Scientist: The site we want to cover on this bacterial relaxase has just one aromatic side chain, a tyrosine on a loop. What surrounds it, and what does the starting minibinder put there? These are the two chains.
Target, relaxase: MTYNLIERIENLRKNDKNKSCAAVVRYLRNEKHIKVNTSEFSLFARGTYDPPKSELVLSEADKLVTRWEHEAKYDTERNGSVTA
Starting binder: MSKLARRLIKYEKKVKNANPEKLIELSLKFLDELLDDLNIEKYTEEEQQYVAKIIAAKDELEATRDLKYIEEAVKLIEKLIKVKEKREAEENN

Predicted structure:
């Protein structure tokens, strides 16, 4: 279930201003070659507009946001750990 | 005049003399940039439905390259402008 993507992105943005809905949309456009704008993403993530293309958009956005969450967790653990 | 109304006017001036091929490309660019800049999280459900219809018109324009979808999108933007102005006037008092 991807209805909380906007909340997850906002949480990430608290510690990294580069993590935003606009950044998700740019990633989807540039890296995954998915045509989407911020209005579409917002409507899809809210569940208020659900055309067939929304499934791919939300799936790929969820993967990206999940990766960002893991990276944030890993960076926190590494900042207090050994260097070579 | 609202920011959305000003953007529509600028677009209409820009495309006034465009040939059909350029008109389509300028219209797709305008619609994509407009939809990227809207902050619809604060819109009412009615306003969000107009945005959804604008998105659908943009998709049809891109798929078919039929100029009628430009007219449809513009009409929908005008309706969105009108609804937003009425709501904002009521909220402002």
């Amino acid at each position: 279930m991807t209805y909380n993507l906007i909340e997850r992105i906002e949480n990430l943005r608290k510690n990294d201003k580069n993590k935003s809905c606009a950044a998700v949309v740019r990633y989807l456009r540039n890296e995954k070659h998915i045509k989407v704008n911020t209005s579409e993403f917002s409507l899809f993530a809210r569940g208020t507009y659900d055309p067939p293309k929304s499934e791919l958009v939300l799936s790929e956005a969820d993967k990206l946001v999940t990766r960002w969450e893991h990276e944030a967790k890993y960076d926190t653990e590494r900042n207090g750990s050994v260097t070579a | 005049m609202s920011k959305l109304a000003r953007r529509l006017i600028k677009y209409e001036k820009k495309v006034k003399n465009a040939n059909p091929e350029k008109l389509i490309e300028l219209s797709l660019k305008f619609l994509d940039e407009l939809l990227d800049d809207l902050n619809i999280e604060k819109y009412t459900e009615e306003e969000q439905q107009y945005v959804a219809k604008i998105i659908a018109a943009k998709d049809e324009l891109e798929a078919t390259r039929d100029l009628k979808y430009i007219e449809e999108a513009v009409k929908l933007i005008e309706k969105l402008i009108k609804v937003k102005e009425k709501r904002e006037a009521e909220e402002n008092n």

Colleague: The tyrosine is the target's Tyr49. Beside it lie Thr48 and a helix running from Thr38 through Ser39, Glu40, Ser42 and Leu43 to Arg46, with Arg29, Lys35 and Asn37 close by. The binder covers this with its helix 2, the loop after it, and helix 3, where Ala52 and Ile55 pack on Tyr49. Everything here is computed, not measured: a structure prediction model supplies the poses, and its interface score is the basis for judging each sequence change.

Scientist: Take the first variant, Leu35 to Tyr with Ile55 to Gly. What do those residues do beforehand?

Colleague: Leu35, on helix 2, packs on the target's Asn37 and Ser39, while its backbone hydrogen-bonds to Thr38 and Ser39. Ile55, on helix 3, packs on Ser39, Glu40 and Tyr49. The pair of mutations is strongly disfavored by the calculation, so the start remains the current lead. The new pose is too uncertain to read contacts from. One plausible reason is that glycine has no side chain to replace isoleucine's packing.

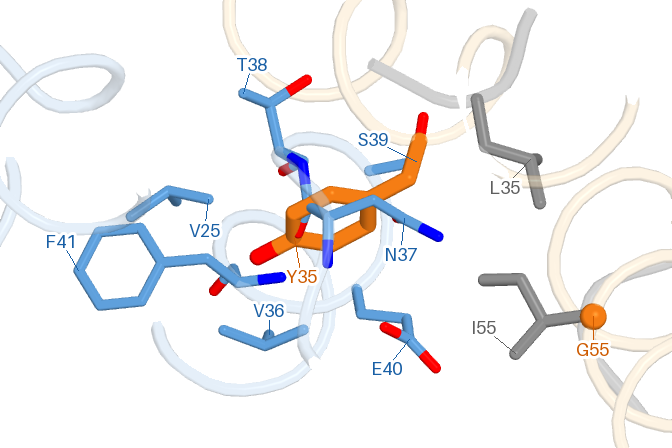
Leu35 to Tyr and Ile55 to Gly, laid onto the earlier design's pose, with old side chains in gray, new ones in orange and target residues including Asn37, Ser39 and Glu40 in blue. Each close-up shows one of several predicted models, with close polar atoms joined by dashes; a bond that most other predictions lack is treated as absent in the text.

Scientist: What about Leu35 to Phe together with Ile40 to Met?

Colleague: Ile40 sits in the loop after helix 2 and packs on Ser39, Ser42 and Leu43; Leu35 is as before. This variant is disfavored, though less severely, and is dropped. Again the model gives no dependable placement. Phenylalanine is bulkier than leucine and may not fit, but the two changes can't be separated.

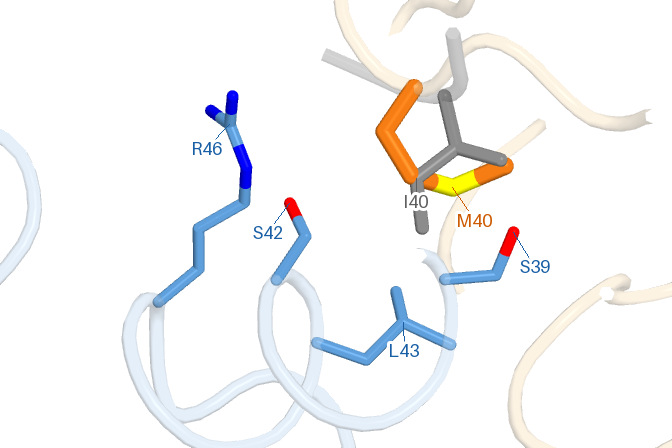
Ile40 to Met, near the target's Ser39, Ser42, Leu43 and Arg46.

Scientist: Next, the charges: Asp32 to Ser and Glu41 to Asp.

Colleague: Asp32, on helix 2, forms a salt bridge with the target's Arg29. Glu41, in the loop, makes a backbone hydrogen bond to Arg46 but lies near the like-charged Glu10 of the target. The calculation neither favors nor disfavors the swap, and the lead stays put. Ser32 only grazes Asn37, whereas Asp41 gains a salt bridge with Arg46. Perhaps one ionic contact lost and one gained roughly cancel.

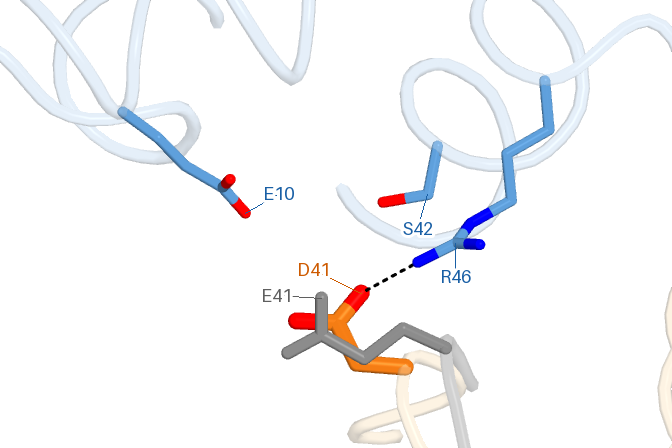
Glu41 to Asp, near the target's Glu10, Ser42 and Arg46.

Scientist: And Glu45 to Leu, Ala56 to Ile and Glu78 to Lys?

Colleague: Before the change, Ala56 on helix 3 just brushes Tyr49, and neither Glu45 on helix 3 nor Glu78 on helix 4 has a steady contact. The set is strongly favored by the calculation, and all three mutations carry forward in a new current lead. Ile56 now packs on Tyr49, Leu45 lightly touches Thr48, and binder Gln48 hydrogen-bonds to Thr48. Lys78 still touches nothing. The larger greasy surface against the tyrosine is a likely contributor, but nothing isolates it.

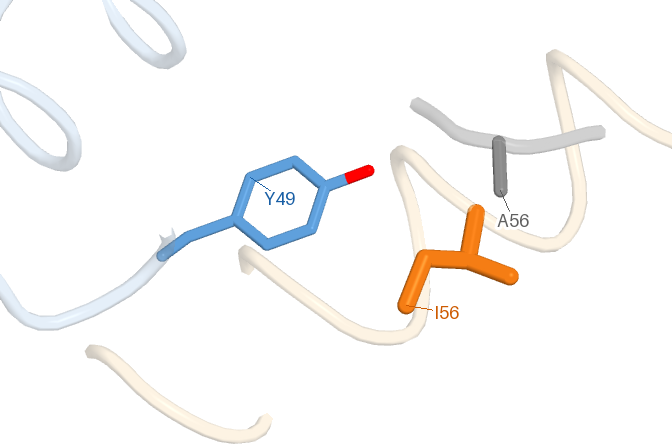
Ala56 to Ile, beside the target's Tyr49.

Scientist: On that lead, try Leu35 to Asn, Ile40 to Thr and Ile55 to Ser.

Colleague: There, Leu35 packs on Ser39 and bonds to it through its backbone, Ile40 packs on Ser42 and Leu43, and Ile55 packs on Ser39 and Glu40. The triple variant is strongly disfavored and isn't kept. No pose is reliable enough to interpret. All three mutations trade a greasy side chain for a polar one, which probably weakens the packing.

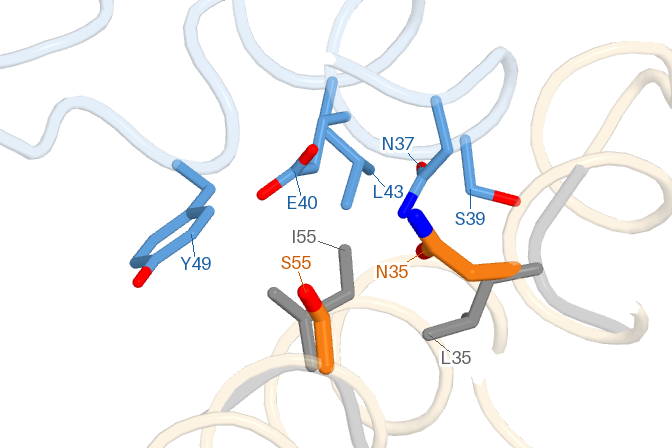
Ile55 to Ser and Leu35 to Asn, laid onto the earlier design's pose, near the target's Asn37, Ser39, Glu40, Leu43 and Tyr49.

Scientist: A gentler trim, then: Ile40 to Ala and Ile55 to Val.

Colleague: The old contacts are those just described. Even so, the calculation strongly disfavors it, and the lead is unchanged. Ala40 scarcely reaches Ser39, and Val55 shifts to Leu43 and Tyr49. Gln48 also loses its hydrogen bond to Thr48. Both new side chains are smaller, so lost packing is a reasonable guess.

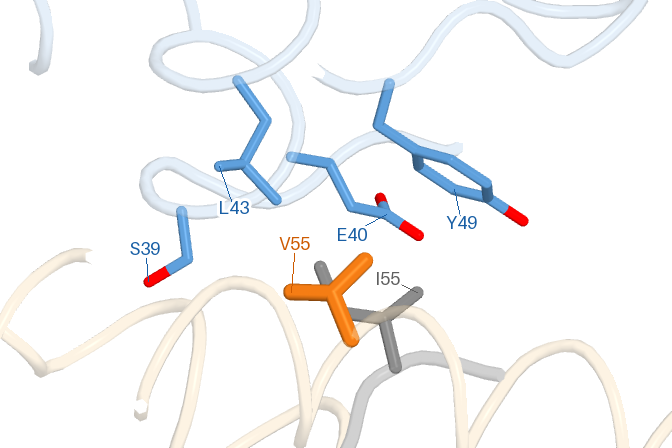
Ile55 to Val, near the target's Ser39, Glu40, Leu43 and Tyr49.

Scientist: What happens with Asp32 to Asn and Asn39 to Pro?

Colleague: In the current lead, neither Asp32 on helix 2 nor Asn39 in the loop holds a steady contact with the target. The pair is favored by the calculation, so both mutations join the lead. The new residues touch nothing steadily either. Nearby, Leu35 regains its backbone bond to Thr38 and Ile55 packs on Tyr49 again, but Asp36 loses a side-chain hydrogen bond to Thr38. These contacts don't settle why the score improves.

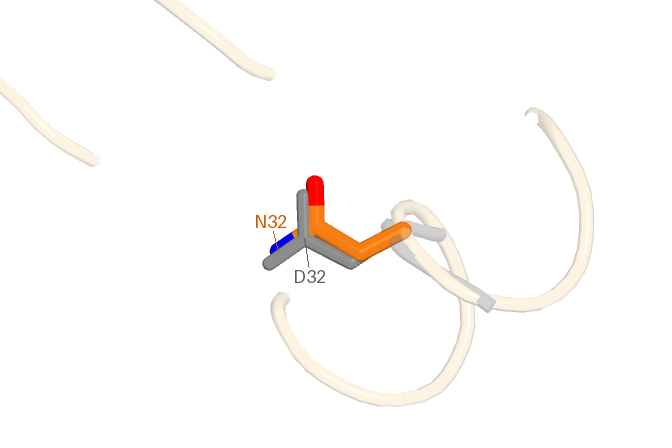
Asp32 to Asn, with no target residue close enough to be drawn.

Scientist: With those in place, how do Leu35 to Asn, Glu41 to Ala and Lys58 to Arg do?

Colleague: Leu35 packs on Ser39 and makes backbone bonds to Thr38 and Ser39. Glu41 and Lys58 only skim Arg46 and Asn37. This variant is disfavored, and the lead holds. Arg58 does gain a salt bridge with the target's Glu40, and Asn35 keeps its backbone bonds to Ser39 but not the one to Thr38. Polar asparagine may simply be a poorer packing partner than leucine.

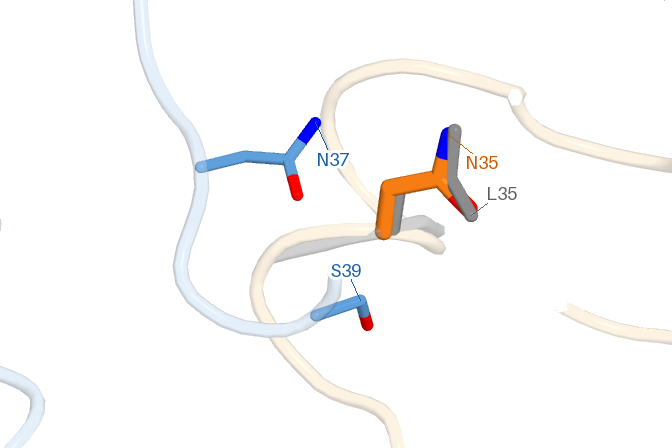
Leu35 to Asn, near the target's Asn37 and Ser39.

Scientist: Now Leu35 to Trp, Asp36 to Asn and Asp59 to Tyr.

Colleague: Asp36, on helix 2, is busy: it has a salt bridge with Arg29, packing on Asn37, and hydrogen bonds to Thr38 from both backbone and side chain. Asp59, on helix 3, sits near the like-charged Glu40. The calculation strongly disfavors the combination, which is set aside. The pose can't be trusted in detail, but neutral asparagine can't keep a salt bridge with Arg29.

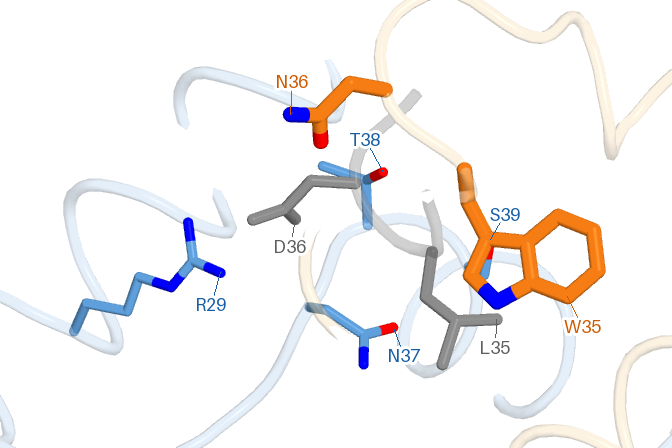
Leu35 to Trp and Asp36 to Asn, laid onto the earlier design's pose, near the target's Arg29, Asn37, Thr38 and Ser39.

Scientist: And Leu35 to Gln with Asp36 to Gln?

Colleague: The same two anchor points change, with the same old contacts. Strongly disfavored once more, so the lead stands. No confident contacts emerge. Glutamine is also uncharged, so the ionic link to Arg29 would be lost, though position 35 may share the blame.

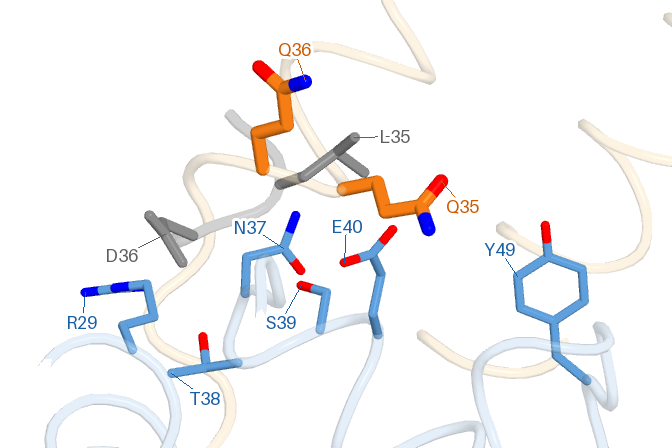
Leu35 to Gln and Asp36 to Gln, near target residues including Arg29, Asn37, Thr38 and Ser39.

Scientist: Let's move to helix 3: Gln48 to Leu, Gln49 to Asn and Ala52 to Pro.

Colleague: Gln48 packs on the target's Leu43 and Thr48 and hydrogen-bonds to Thr48. Gln49 only grazes Thr48, and Ala52 packs on Tyr49. The calculation strongly disfavors this set, and none of it is retained. Pro52 packs on Leu43 and Tyr49, but Leu48 merely skims Leu43. Leucine's side chain can't hydrogen-bond to Thr48, which may be part of the cost.

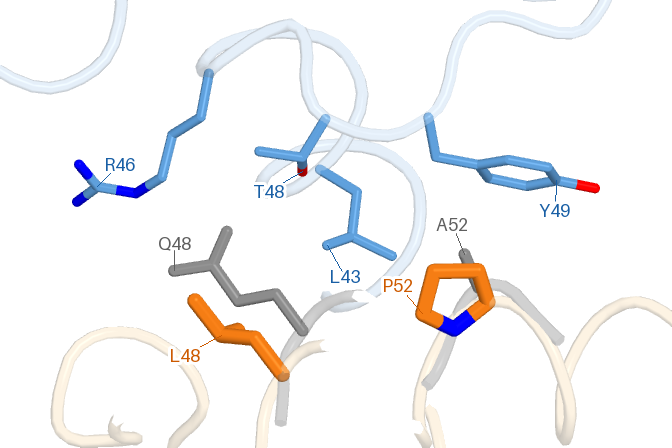
Gln48 to Leu and Ala52 to Pro, near the target's Leu43, Arg46, Thr48 and Tyr49.

Scientist: What of Leu38 to Gly plus Ile55 to Val?

Colleague: Leu38, in the loop, slightly touches Ser39, while Ile55 packs on Ser39, Glu40 and Tyr49. The result is strongly disfavored; the lead is untouched. Val55 reaches Glu40, Leu43 and Tyr49 but not Ser39. Gly38 gains a backbone bond to Thr38, and Lys58 a salt bridge with Glu40. Those gains evidently don't compensate, perhaps because both new side chains are smaller.

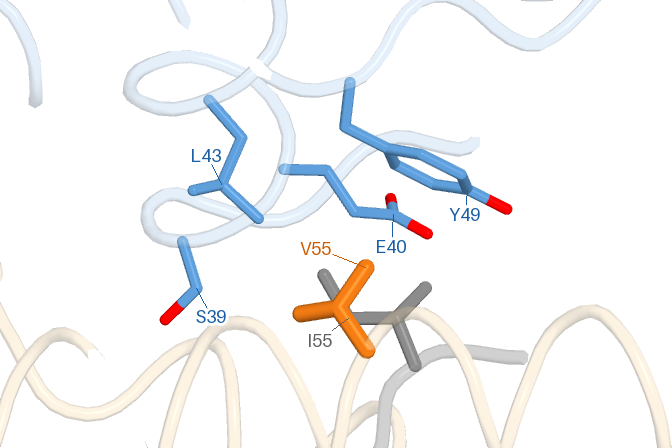
Ile55 to Val in the later lead, near the target's Ser39, Glu40, Leu43 and Tyr49.

Scientist: Asp36 to Ala, Glu41 to Phe and Ile55 to Asn?

Colleague: That alters Asp36 with its Arg29 salt bridge, Glu41 with its light touch on Arg46, and Ile55 with its packing. It is strongly disfavored by the calculation and goes no further. The interface isn't predicted clearly enough to compare contacts. Alanine has no charge to offer Arg29, a probable but unisolated loss.

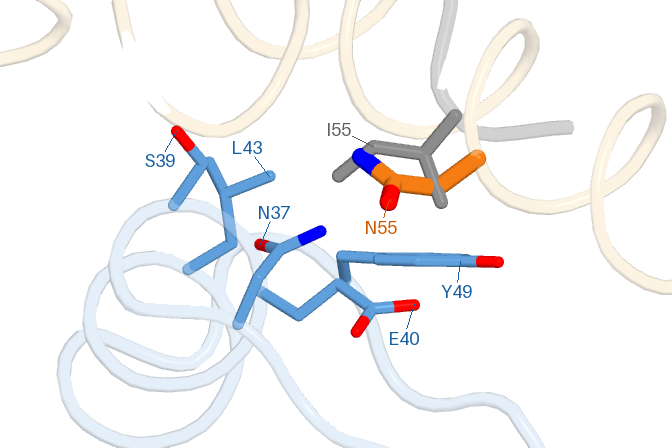
Ile55 to Asn, near the target's Asn37, Ser39, Glu40, Leu43 and Tyr49.

Scientist: Then Leu35 to Met, Leu38 to Arg and Ile40 to Lys.

Colleague: Leu35 and Leu38 have the contacts already given, and Ile40 now packs on Ser39 and Ser42. The calculation strongly disfavors the trio, leaving the lead as it was. The model can't place it with confidence. Lysine puts a charge where isoleucine offered a greasy surface, which may hurt; methionine's share is unknown.

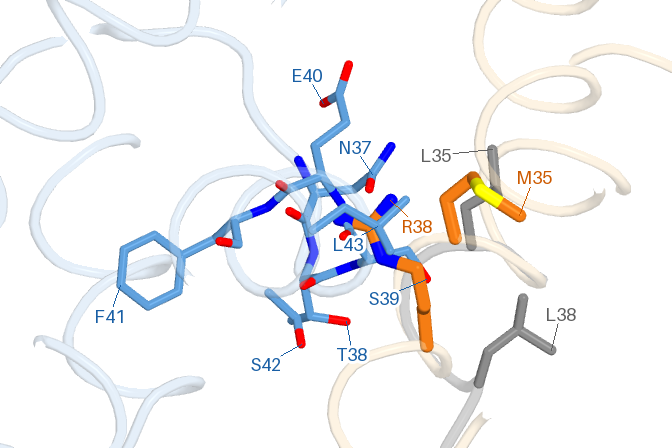
Leu35 to Met and Leu38 to Arg, laid onto the earlier design's pose, near target residues including Asn37, Thr38, Ser39 and Leu43.

Scientist: Leu35 to Lys and Ala52 to Leu?

Colleague: Leu35 is the residue on Ser39, and Ala52 the small one on Tyr49. This too is strongly disfavored, and the lead is kept. No firm pose results. Lysine's charge is a poor substitute for leucine's greasy packing, although the bulkier Leu52 could also be at fault.

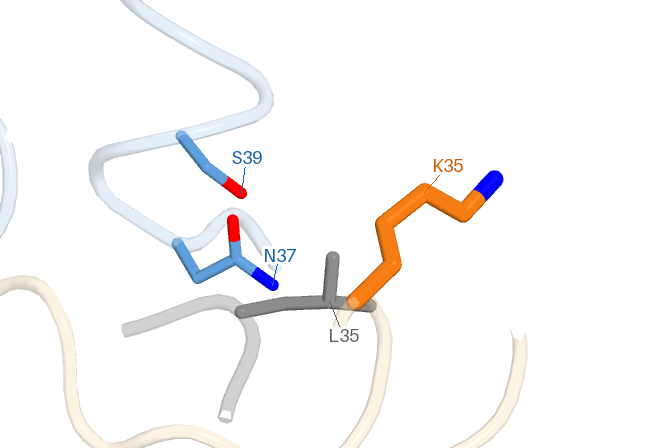
Leu35 to Lys, near the target's Asn37 and Ser39.

Scientist: How about Leu38 to Glu, Glu41 to Ser and Ile55 to Ala?

Colleague: Leu38 and Glu41 make only slight contacts, with Ser39 and Arg46; Ile55 does the real packing. The variant is strongly disfavored and discarded. Ala55 just brushes Glu40 and Tyr49. Ile40 picks up Leu43 and Arg46, and Asn32 hydrogen-bonds to Asn37, yet neither rescues the score. Alanine's small size probably leaves the spot underfilled.

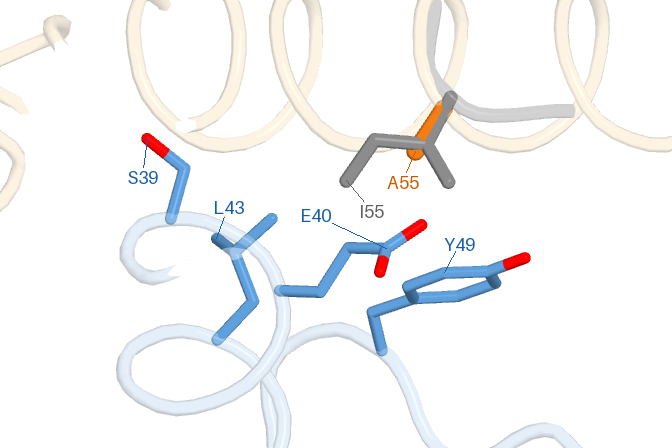
Ile55 to Ala, near the target's Ser39, Glu40, Leu43 and Tyr49.

Scientist: And Arg7 to Met, Asp37 to Thr and Ile40 to Val?

Colleague: Arg7, on helix 1, has no steady contact, Asp37 on helix 2 grazes Thr38, and Ile40 packs on Ser39 and Ser42. The calculation disfavors the change, not drastically, and the lead remains. Val40 keeps both serines and adds Leu43, so the contacts don't explain the drop.

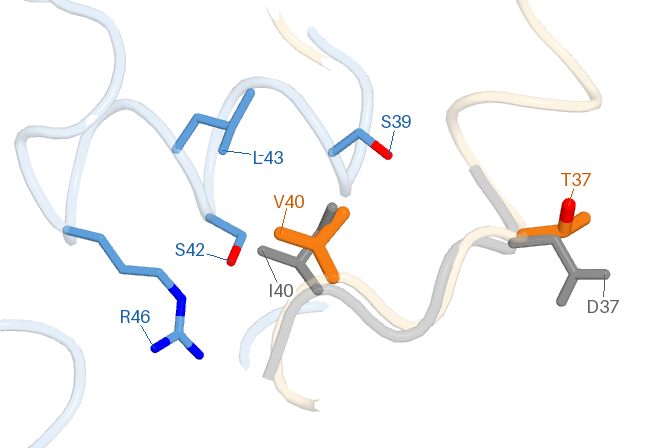
Ile40 to Val and Asp37 to Thr, near the target's Ser39, Ser42, Leu43 and Arg46.

Scientist: Leu35 to His, Ile56 to Val and Asp59 to Tyr?

Colleague: Here Leu35 packs on Ser39, Ile56 packs on Tyr49, and Asp59 sits near Glu40. Strongly disfavored is the verdict, and nothing carries over. With no dependable pose, the cause stays open; histidine's greater polarity at position 35 is one candidate.

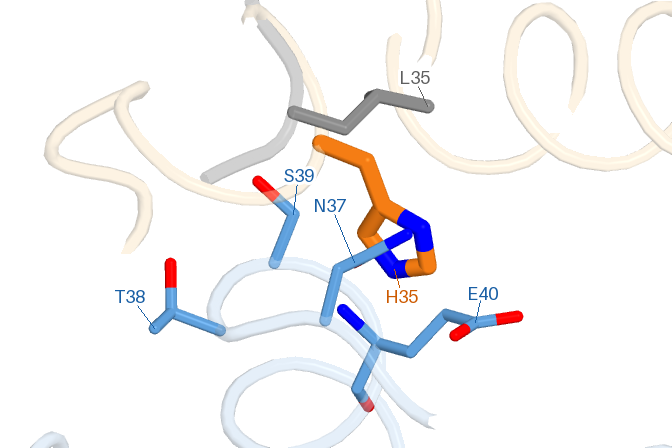
Leu35 to His, laid onto the earlier design's pose, near the target's Asn37, Thr38, Ser39 and Glu40.

Scientist: Ile40 to Ala with Ile55 to Thr?

Colleague: Ile40 packs on Ser39 and Ser42, and Ile55 on Ser39, Glu40 and Tyr49. The calculation strongly disfavors the pair, so the lead survives. Ala40 only grazes its serines, and Thr55 keeps just Glu40. Glu41 gains a hydrogen bond to Ser42, but the two smaller side chains likely give up more packing than that returns.

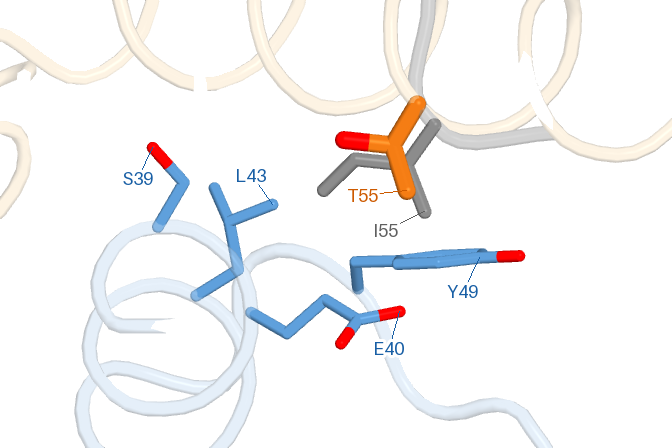
Ile55 to Thr, near the target's Ser39, Glu40, Leu43 and Tyr49.

Scientist: So which design comes out on top, and what does this target want?

Colleague: The best is the lead carrying Asp32 to Asn, Asn39 to Pro, Glu45 to Leu, Ala56 to Ile and Glu78 to Lys, strongly favored over the start.
Final binder: MSKLARRLIKYEKKVKNANPEKLIELSLKFLNELLDDLPIEKYTLEEQQYVAKIIIAKDELEATRDLKYIEEAVKLIKKLIKVKEKREAEENN

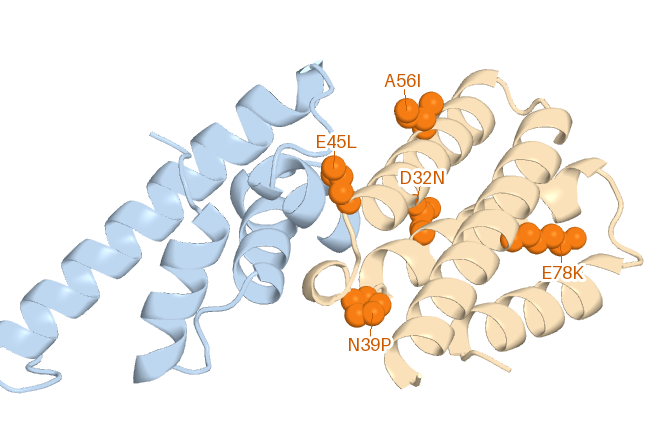
The whole final complex, with the target in pale blue, the binder in pale orange and the side chains that differ from the start as orange spheres.

Colleague: The predictions favor leucine at 35, against Ser39, and isoleucine at 55, against Ser39, Glu40 and Tyr49. Every replacement tried at either is disfavored, though always alongside other mutations. Isoleucine at 40 also looks worth keeping, with the same caution. Position 36 seems to want an acid for Arg29; its three neutral substitutes all sit in strongly disfavored variants. Near Tyr49, the favored design pairs a small Ala52 with a greasy Ile56, and Gln48 offers Thr48 a polar partner. Glu62 forms a salt bridge with Lys35 but is never tested.

Scientist: And what should a designer avoid?

Colleague: Shrinking or adding polarity at 40 and 55, swapping Leu35 even for another greasy residue, and neutralizing Asp36. Nor should a new salt bridge be expected to make up for lost packing: Arg58 gains one with Glu40 in a variant that is still disfavored. Positions off the interface remain worth exploring, since Asn32 and Pro39 arrive in a favored pair without steady contacts of their own. Whether any of these designs really binds is unknown.